# Reading mutations in a minibinder against a Bdellovibrio glyoxalase superfamily protein

A tryptophan set in a loop, between a proline and a phenylalanine, is the landmark of this site on the target, a glyoxalase superfamily protein from Bdellovibrio. Nearby lie another phenylalanine and several acidic side chains. The 72-residue minibinder meets this surface with two helices. Every structure and every effect on binding described here is predicted by computation, not measured.

Target sequence: MTRSRIESLKTRAKLLQKSKAKNGEQIQLKDALNKIANLSGFENWRELKHTLEVNDLLINPRGRGPQTLPWFKSYAEALAFRDESNGILVPYQKDFFVADEDYLKALNLDAQDPDLLKVGRNWAEPKDKAAWERLLQRMTKES

Starting binder: SPLTLVESWRLMKRLIRLLRRALADGPDSGVDPDEIIRLYRRSVRAYRRYGSSLRRQFRVIRRYYRRFRRRR

Predicted complex (target, then binder):
Amino acid sequence: MTRSRIESLKTRAKLLQKSKAKNGEQIQLKDALNKIANLSGFENWRELKHTLEVNDLLINPRGRGPQTLPWFKSYAEALAFRDESNGILVPYQKDFFVADEDYLKALNLDAQDPDLLKVGRNWAEPKDKAAWERLLQRMTKES
Amino acid sequence: SPLTLVESWRLMKRLIRLLRRALADGPDSGVDPDEIIRLYRRSVRAYRRYGSSLRRQFRVIRRYYRRFRRRR
């Protein structure tokens, strides 16, 4: 899914590049990719690709998705549920879900991980970006 | 009094664990089939009350419950 969406966006960028060339404007593929990213609401292509790859990890941890977790369209409702359940708010696309300890295990994370504590219980707004990137590296590692 | 959303989610989580065990281990699971049926009925009521937030979880429950009932 994520790889297919990235390839579709790359194709749009190549078409944009060809369209610009046809109108006398030569741009690099990198610039076309960044323009597609900007139209999608991202600062650049690297950030778009990173976001899509992180989303794929969060929705499909070790082949087991968060189907048994509660989902919310409202950030405020997700926060309220997080507080009552002592869970972790996780963003996904335009929605949110609230993670429990079983979800953390599926991501290969220890509930007592120091970086998990540094990031806090709202992954839409991590308190420590370096800790967040270290957690992502552990999520992507296979044994 | 009716369950809160968090209590309803926890009840459904318990039901999923029982269903997974019953389907994996069959008659040797030690899971009381009447308890599964009672929790399923409570889960239907919770889903009617909190459907938008519990829809994904209830879909999982229905899939496992259908398999559980076919084996009986």

Each variant is built from the best design so far, called the template, and compared with it. All mutations are in the binder.

## 1. S53M

Q: How does S53M, in the second helix, compare with the starting design?

A: It ranks worse. Binder S53 lies against target F72 and forms a backbone-to-backbone hydrogen bond with target W71. Methionine may be too long for such a close approach, but the variant cannot be placed reliably, so crowding is only an inference.

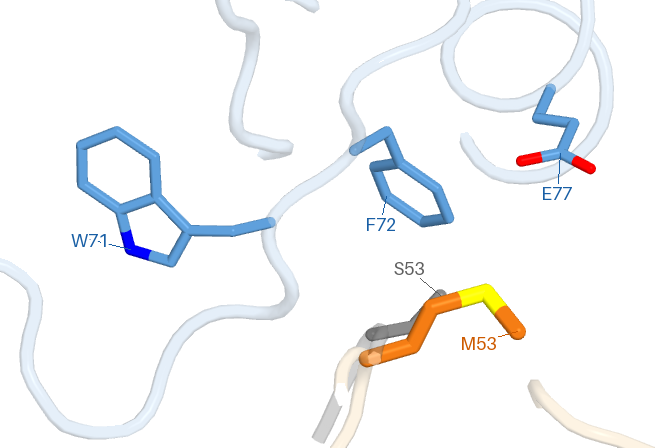
S53M beside target W71, F72 and E77, with the old side chain in gray, the new one in orange and target residues in blue. Here and below, any dashes link polar atoms that lie close in one sampled model; some don't hold up in repeat predictions, and the text doesn't count them.

## 2. L5Q, K13Q, R56V

Q: What follows from L5Q and K13Q in the first helix, with R56V in the second?

A: Computed binding goes down. In the template, L5 touches target F72 and F81, K13 forms salt bridges with target D100 and D102, and R56 rests against target Q67 and W71. The new arrangement is uncertain. Added polarity beside aromatic rings, lost charge pairing and valine's shorter reach could each contribute.

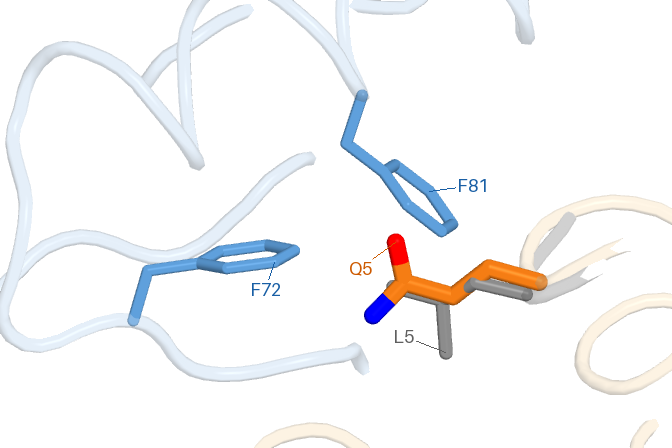
L5Q with target F72 and F81.

## 3. R10A, S53T, R56Y

Q: Where does the combination of R10A, S53T and R56Y rank?

A: Far worse, and with no dependable placement. Binder R10, in the first helix, only grazes target E84 and S85, whereas S53 and R56 both meet target W71. A branched threonine and a bulky tyrosine might fit that loop poorly, though neither is tested alone.

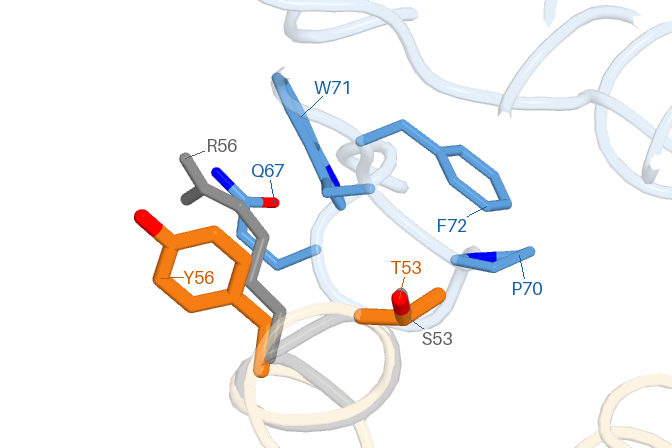
S53T and R56Y near target Q67, P70, W71 and F72.

## 4. V6H, R56M, Q57E

Q: What do V6H, R56M and Q57E do together?

A: Computed binding drops sharply. The template's V6 sits against helical target residues F81, E84 and S85, while its Q57 hydrogen-bonds to the backbone of target Q67 and T68. Histidine may crowd the helix, methionine removes the charge at binder position 56, and glutamate lacks glutamine's side-chain hydrogen-bond donor. The model is too uncertain to separate these possibilities.

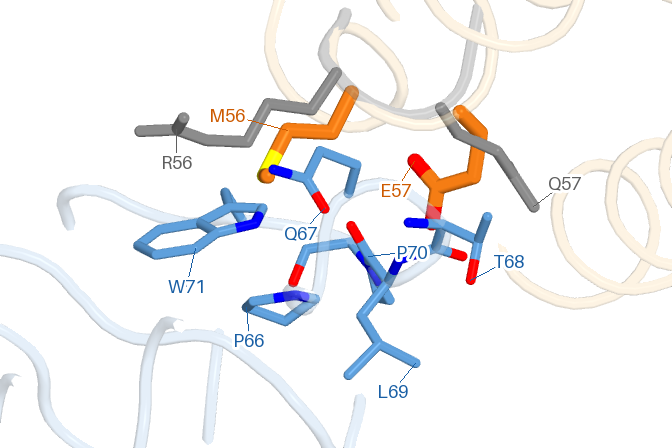
R56M and Q57E, laid onto the template's pose, along target P66 through W71.

## 5. S53A

Q: How does S53A fare alone?

A: It ranks far better and becomes the template. Like serine, alanine touches target F72 and keeps the backbone bond to target W71, which needs no side-chain hydroxyl. A small nonpolar group may suit the neighboring ring here, but the unchanged contacts do not explain so large a gain.

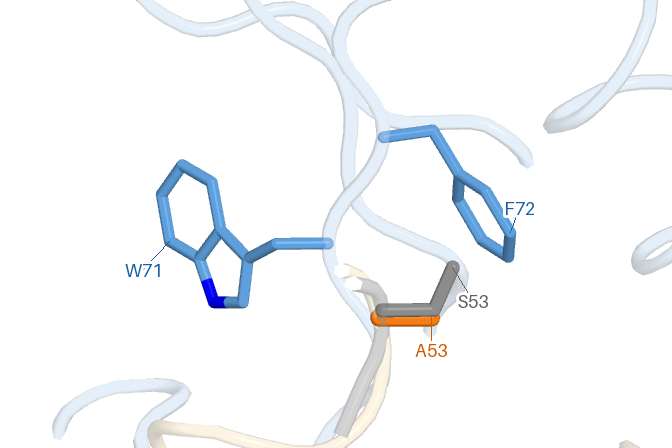
S53A next to target W71 and F72.

## 6. A53G, R56Y, Q57R

Q: What happens when the second helix takes A53G, R56Y and Q57R?

A: Computed binding falls steeply, and the binder's position becomes uncertain. All three original residues meet the target loop between Q67 and F72. Glycine may loosen the helix, while tyrosine and arginine may fit poorly where the backbones approach. The blame cannot be divided among them.

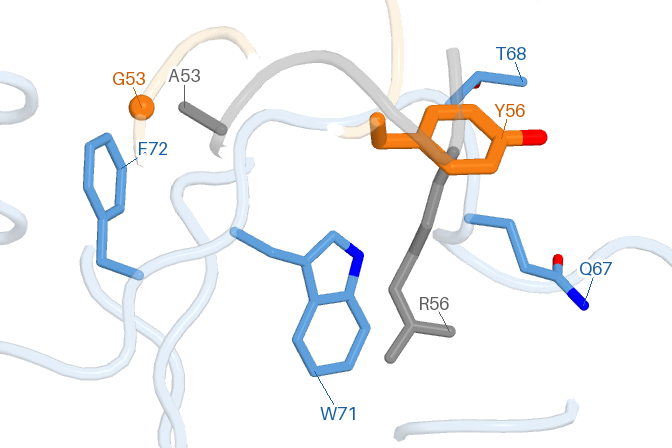
A53G and R56Y with target Q67, T68, W71 and F72.

## 7. W9Y, I16L, Q57M

Q: How do W9Y and I16L in the first helix, plus Q57M, affect the ranking?

A: It stays about the same, so the template stands. Binder Y9 keeps tryptophan's contacts with target P70 and F81, and trades a hydrogen bond to the target T68 backbone for one to target D100. Binder L16 and M57 still touch target T68, though M57 loses glutamine's hydrogen bond to it. Gains and losses may cancel.

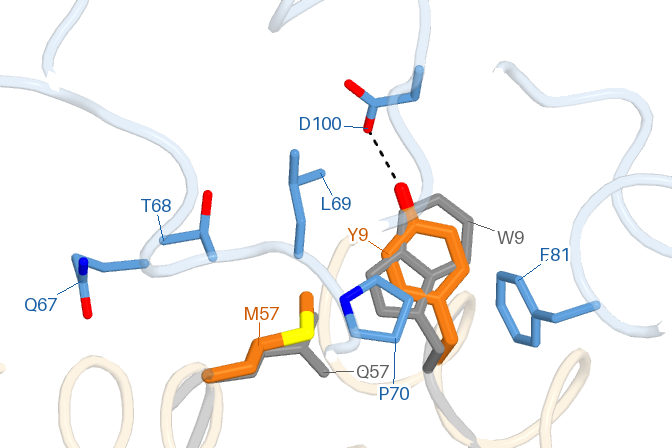
W9Y and Q57M among target Q67, T68, L69, P70, F81 and D100.

## 8. W9K, K13R, R20N

Q: What is the effect of W9K, K13R and R20N, all in the first helix?

A: The variant ranks far worse and yields no trustworthy arrangement. In the template, K13 pairs with target D100 and R20 merely brushes target T68. Since K13R keeps its charge, losing the aromatic ring against target P70 and F81 is the likeliest cause, although it is not isolated.

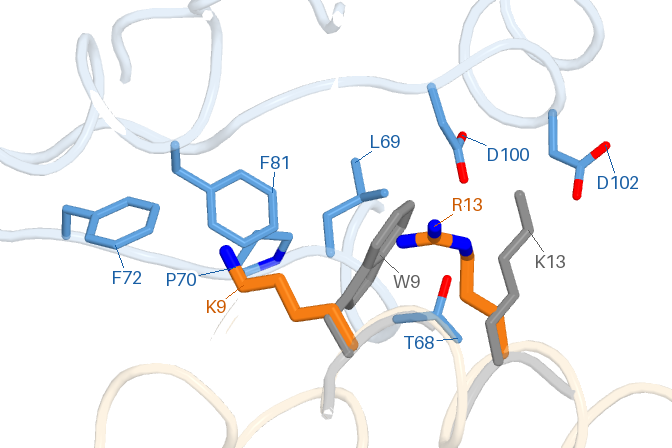
W9K and K13R, laid onto the template's pose, near target T68, P70, F81, D100 and D102.

## 9. L5K

Q: What does L5K do by itself?

A: Computed binding goes down. Lysine still reaches target F72 and F81, as leucine does, so the partners are unchanged. The probable cost is bringing a charged group, which prefers water, up to a nonpolar patch.

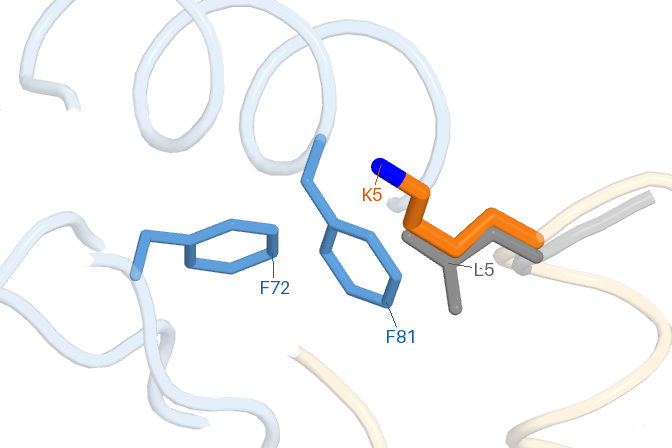
L5K beside target F72 and F81.

## 10. W9Y, A53S, Q57M

Q: How does the template respond to W9Y, A53S and Q57M?

A: Computed binding goes up, and all three mutations carry forward. Binder Y9 hydrogen-bonds to target D100 while staying against target P70 and F81. Binder M57 keeps the backbone bond to target Q67 and gives up the one to T68, but now lies along target T68, L69 and P70. Binder K13 gains a hydrogen bond to the target T68 backbone.

Variant 7 also carries W9Y and Q57M, but with L16 and A53, and shows no gain. The benefit thus seems to depend on the combination, even though serine and alanine make the same contacts.

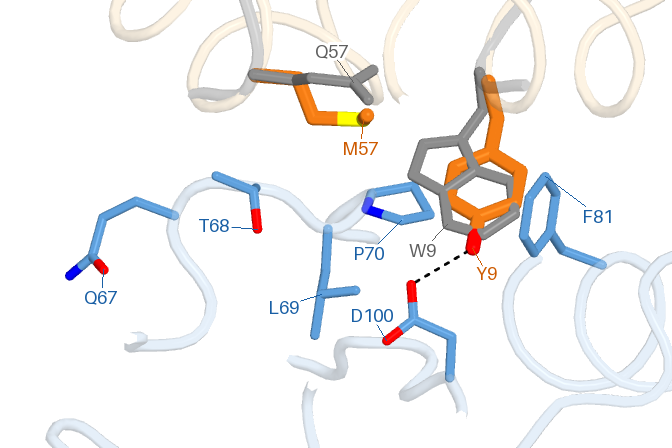
W9Y and Q57M with target Q67, T68, L69, P70, F81 and D100.

## 11. Y9F, R17K, S53A

Q: Where do Y9F, R17K and S53A leave the design?

A: About level with the template, which is kept. Binder F9 loses the hydrogen bond to target D100 but adds target L69 to its contacts with P70 and F81. Binder K17 preserves a salt bridge to target D102, A53 keeps serine's contacts, and M57 slips away from target P70. Alanine's earlier advantage does not reappear in this setting.

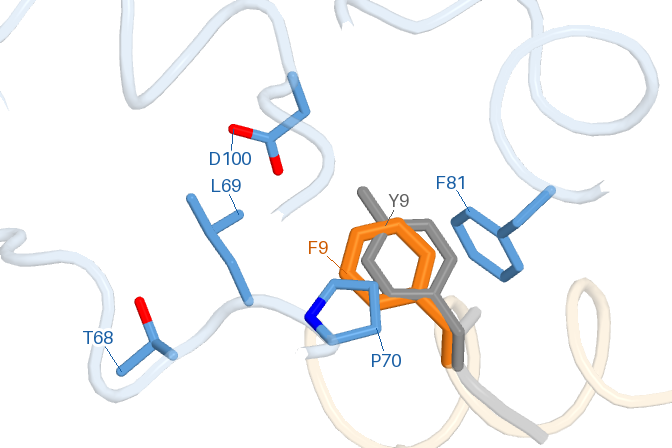
Y9F near target T68, L69, P70, F81 and D100.

## 12. R21A

Q: What comes of R21A in the first helix?

A: Computed binding is essentially unchanged, and the mutation is not adopted. Neither arginine nor alanine makes lasting contact with the target here, which probably explains the indifference.

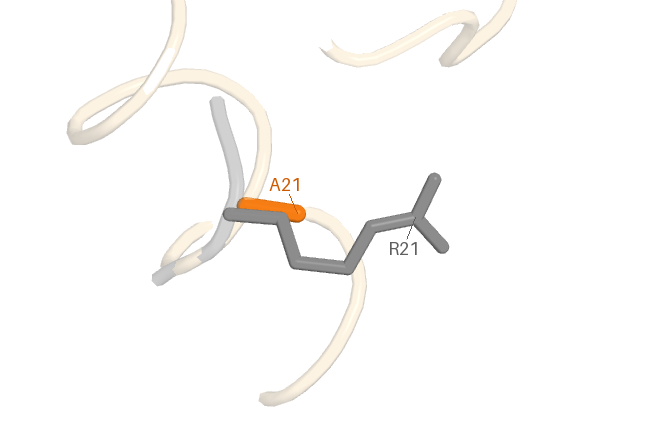
R21A, with no target residue close enough to draw.

## 13. L5A, R17K, S53A

Q: How does a variant with L5A, R17K and S53A rank?

A: About the same, leaving the template in place. Binder A5 touches target F81 but no longer F72, and binder M57 loses target P70. Binder K17 and A53 retain their predecessors' contacts, so the remaining interface apparently suffices.

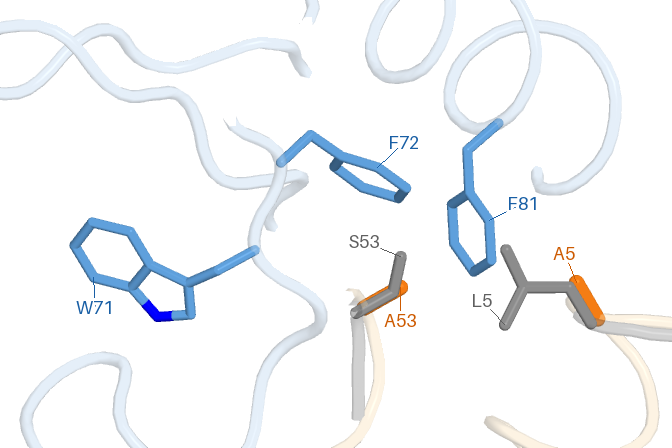
S53A and L5A with target W71, F72 and F81.

## 14. L5A

Q: What does L5A do without the other mutations?

A: Computed binding holds steady, and the template keeps leucine. Contact with target F72 is again lost while that with F81 remains. Set beside L5K, this suggests that the position tolerates shrinking more readily than a positive charge.

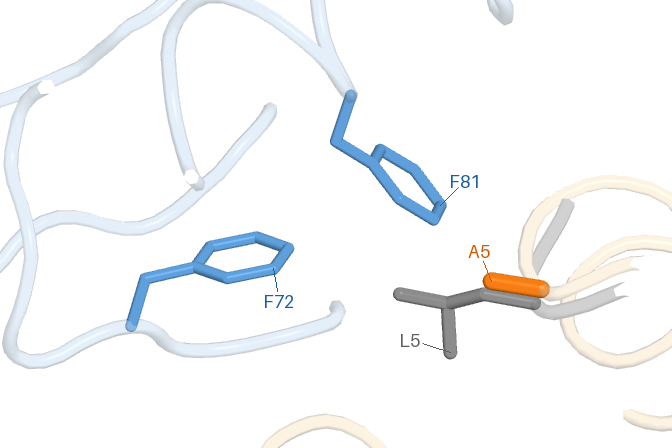
L5A beside target F72 and F81.

## 15. S1G, Y9F, R20D

Q: What results from S1G at the binder's tip, together with Y9F and R20D?

A: The ranking hardly moves, and none is retained. Binder position 1 has no stable contact either way. Binder F9 touches target L69, P70, F81 and D100 without tyrosine's hydrogen bond, while binder D20 gains a salt bridge with target R64. That pairing may be offset elsewhere, as binder K13 loses its bond to target T68 and binder M57 loses target P70.

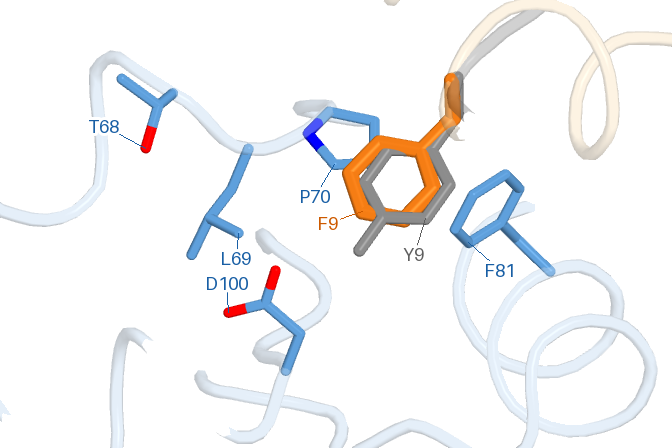
Y9F among target T68, L69, P70, F81 and D100.

## 16. R17K

Q: How does R17K alone compare with the template?

A: It ranks about the same, so arginine stays. Both side chains form a salt bridge from the first helix to target D102, suggesting that either positive group can serve.

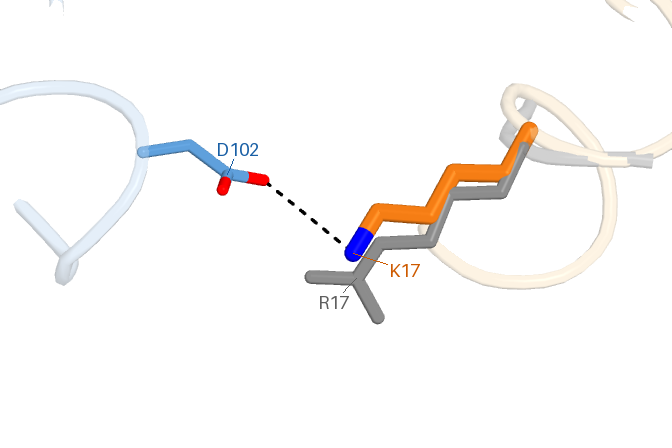
R17K with target D102.

## What this target wants

The best design is variant 10, which ranks far better than the start and has a confidently predicted interface. Because position 53 returns to serine, its net mutations are W9Y and Q57M.

Final binder: SPLTLVESYRLMKRLIRLLRRALADGPDSGVDPDEIIRLYRRSVRAYRRYGSSLRRMFRVIRRYYRRFRRRR

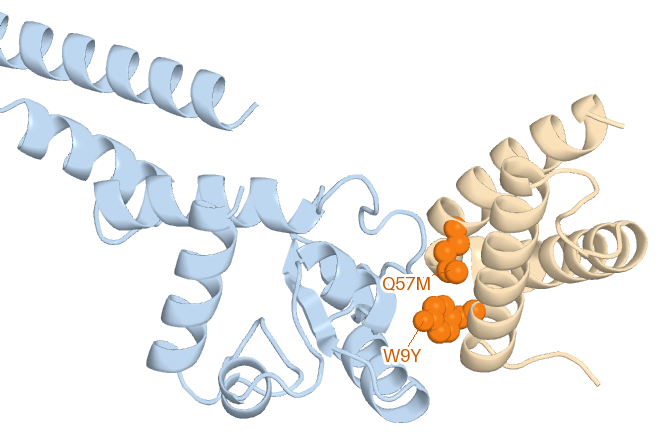
The final complex, with the target in pale blue, the binder in pale orange and side chains that differ from the start as orange spheres.

On the binder's first helix, the predictions favor an aromatic ring at position 9 against target P70 and F81; tyrosine's hydroxyl appears optional. Nonpolar residues at binder positions 5 and 6 also cover target F81, with alanine sufficient at 5. Positive side chains at binder positions 13 and 17 meet the target's acidic D100 and D102, and binder I16 touches target T68.

On the second helix, they favor a close fit to the target loop, with backbone hydrogen bonds from binder position 53 to target W71 and from binder position 57 to target Q67. Position 53 suits serine or alanine, depending on the other residues, and methionine serves at 57 alongside Y9 and S53. Binder R56 and V60 complete the cover of the loop.

The predictions argue against methionine at binder position 53 and lysine at 5. They also disfavor lysine at 9, a charge at 57 and replacing R56, though those warnings come only from combined mutations.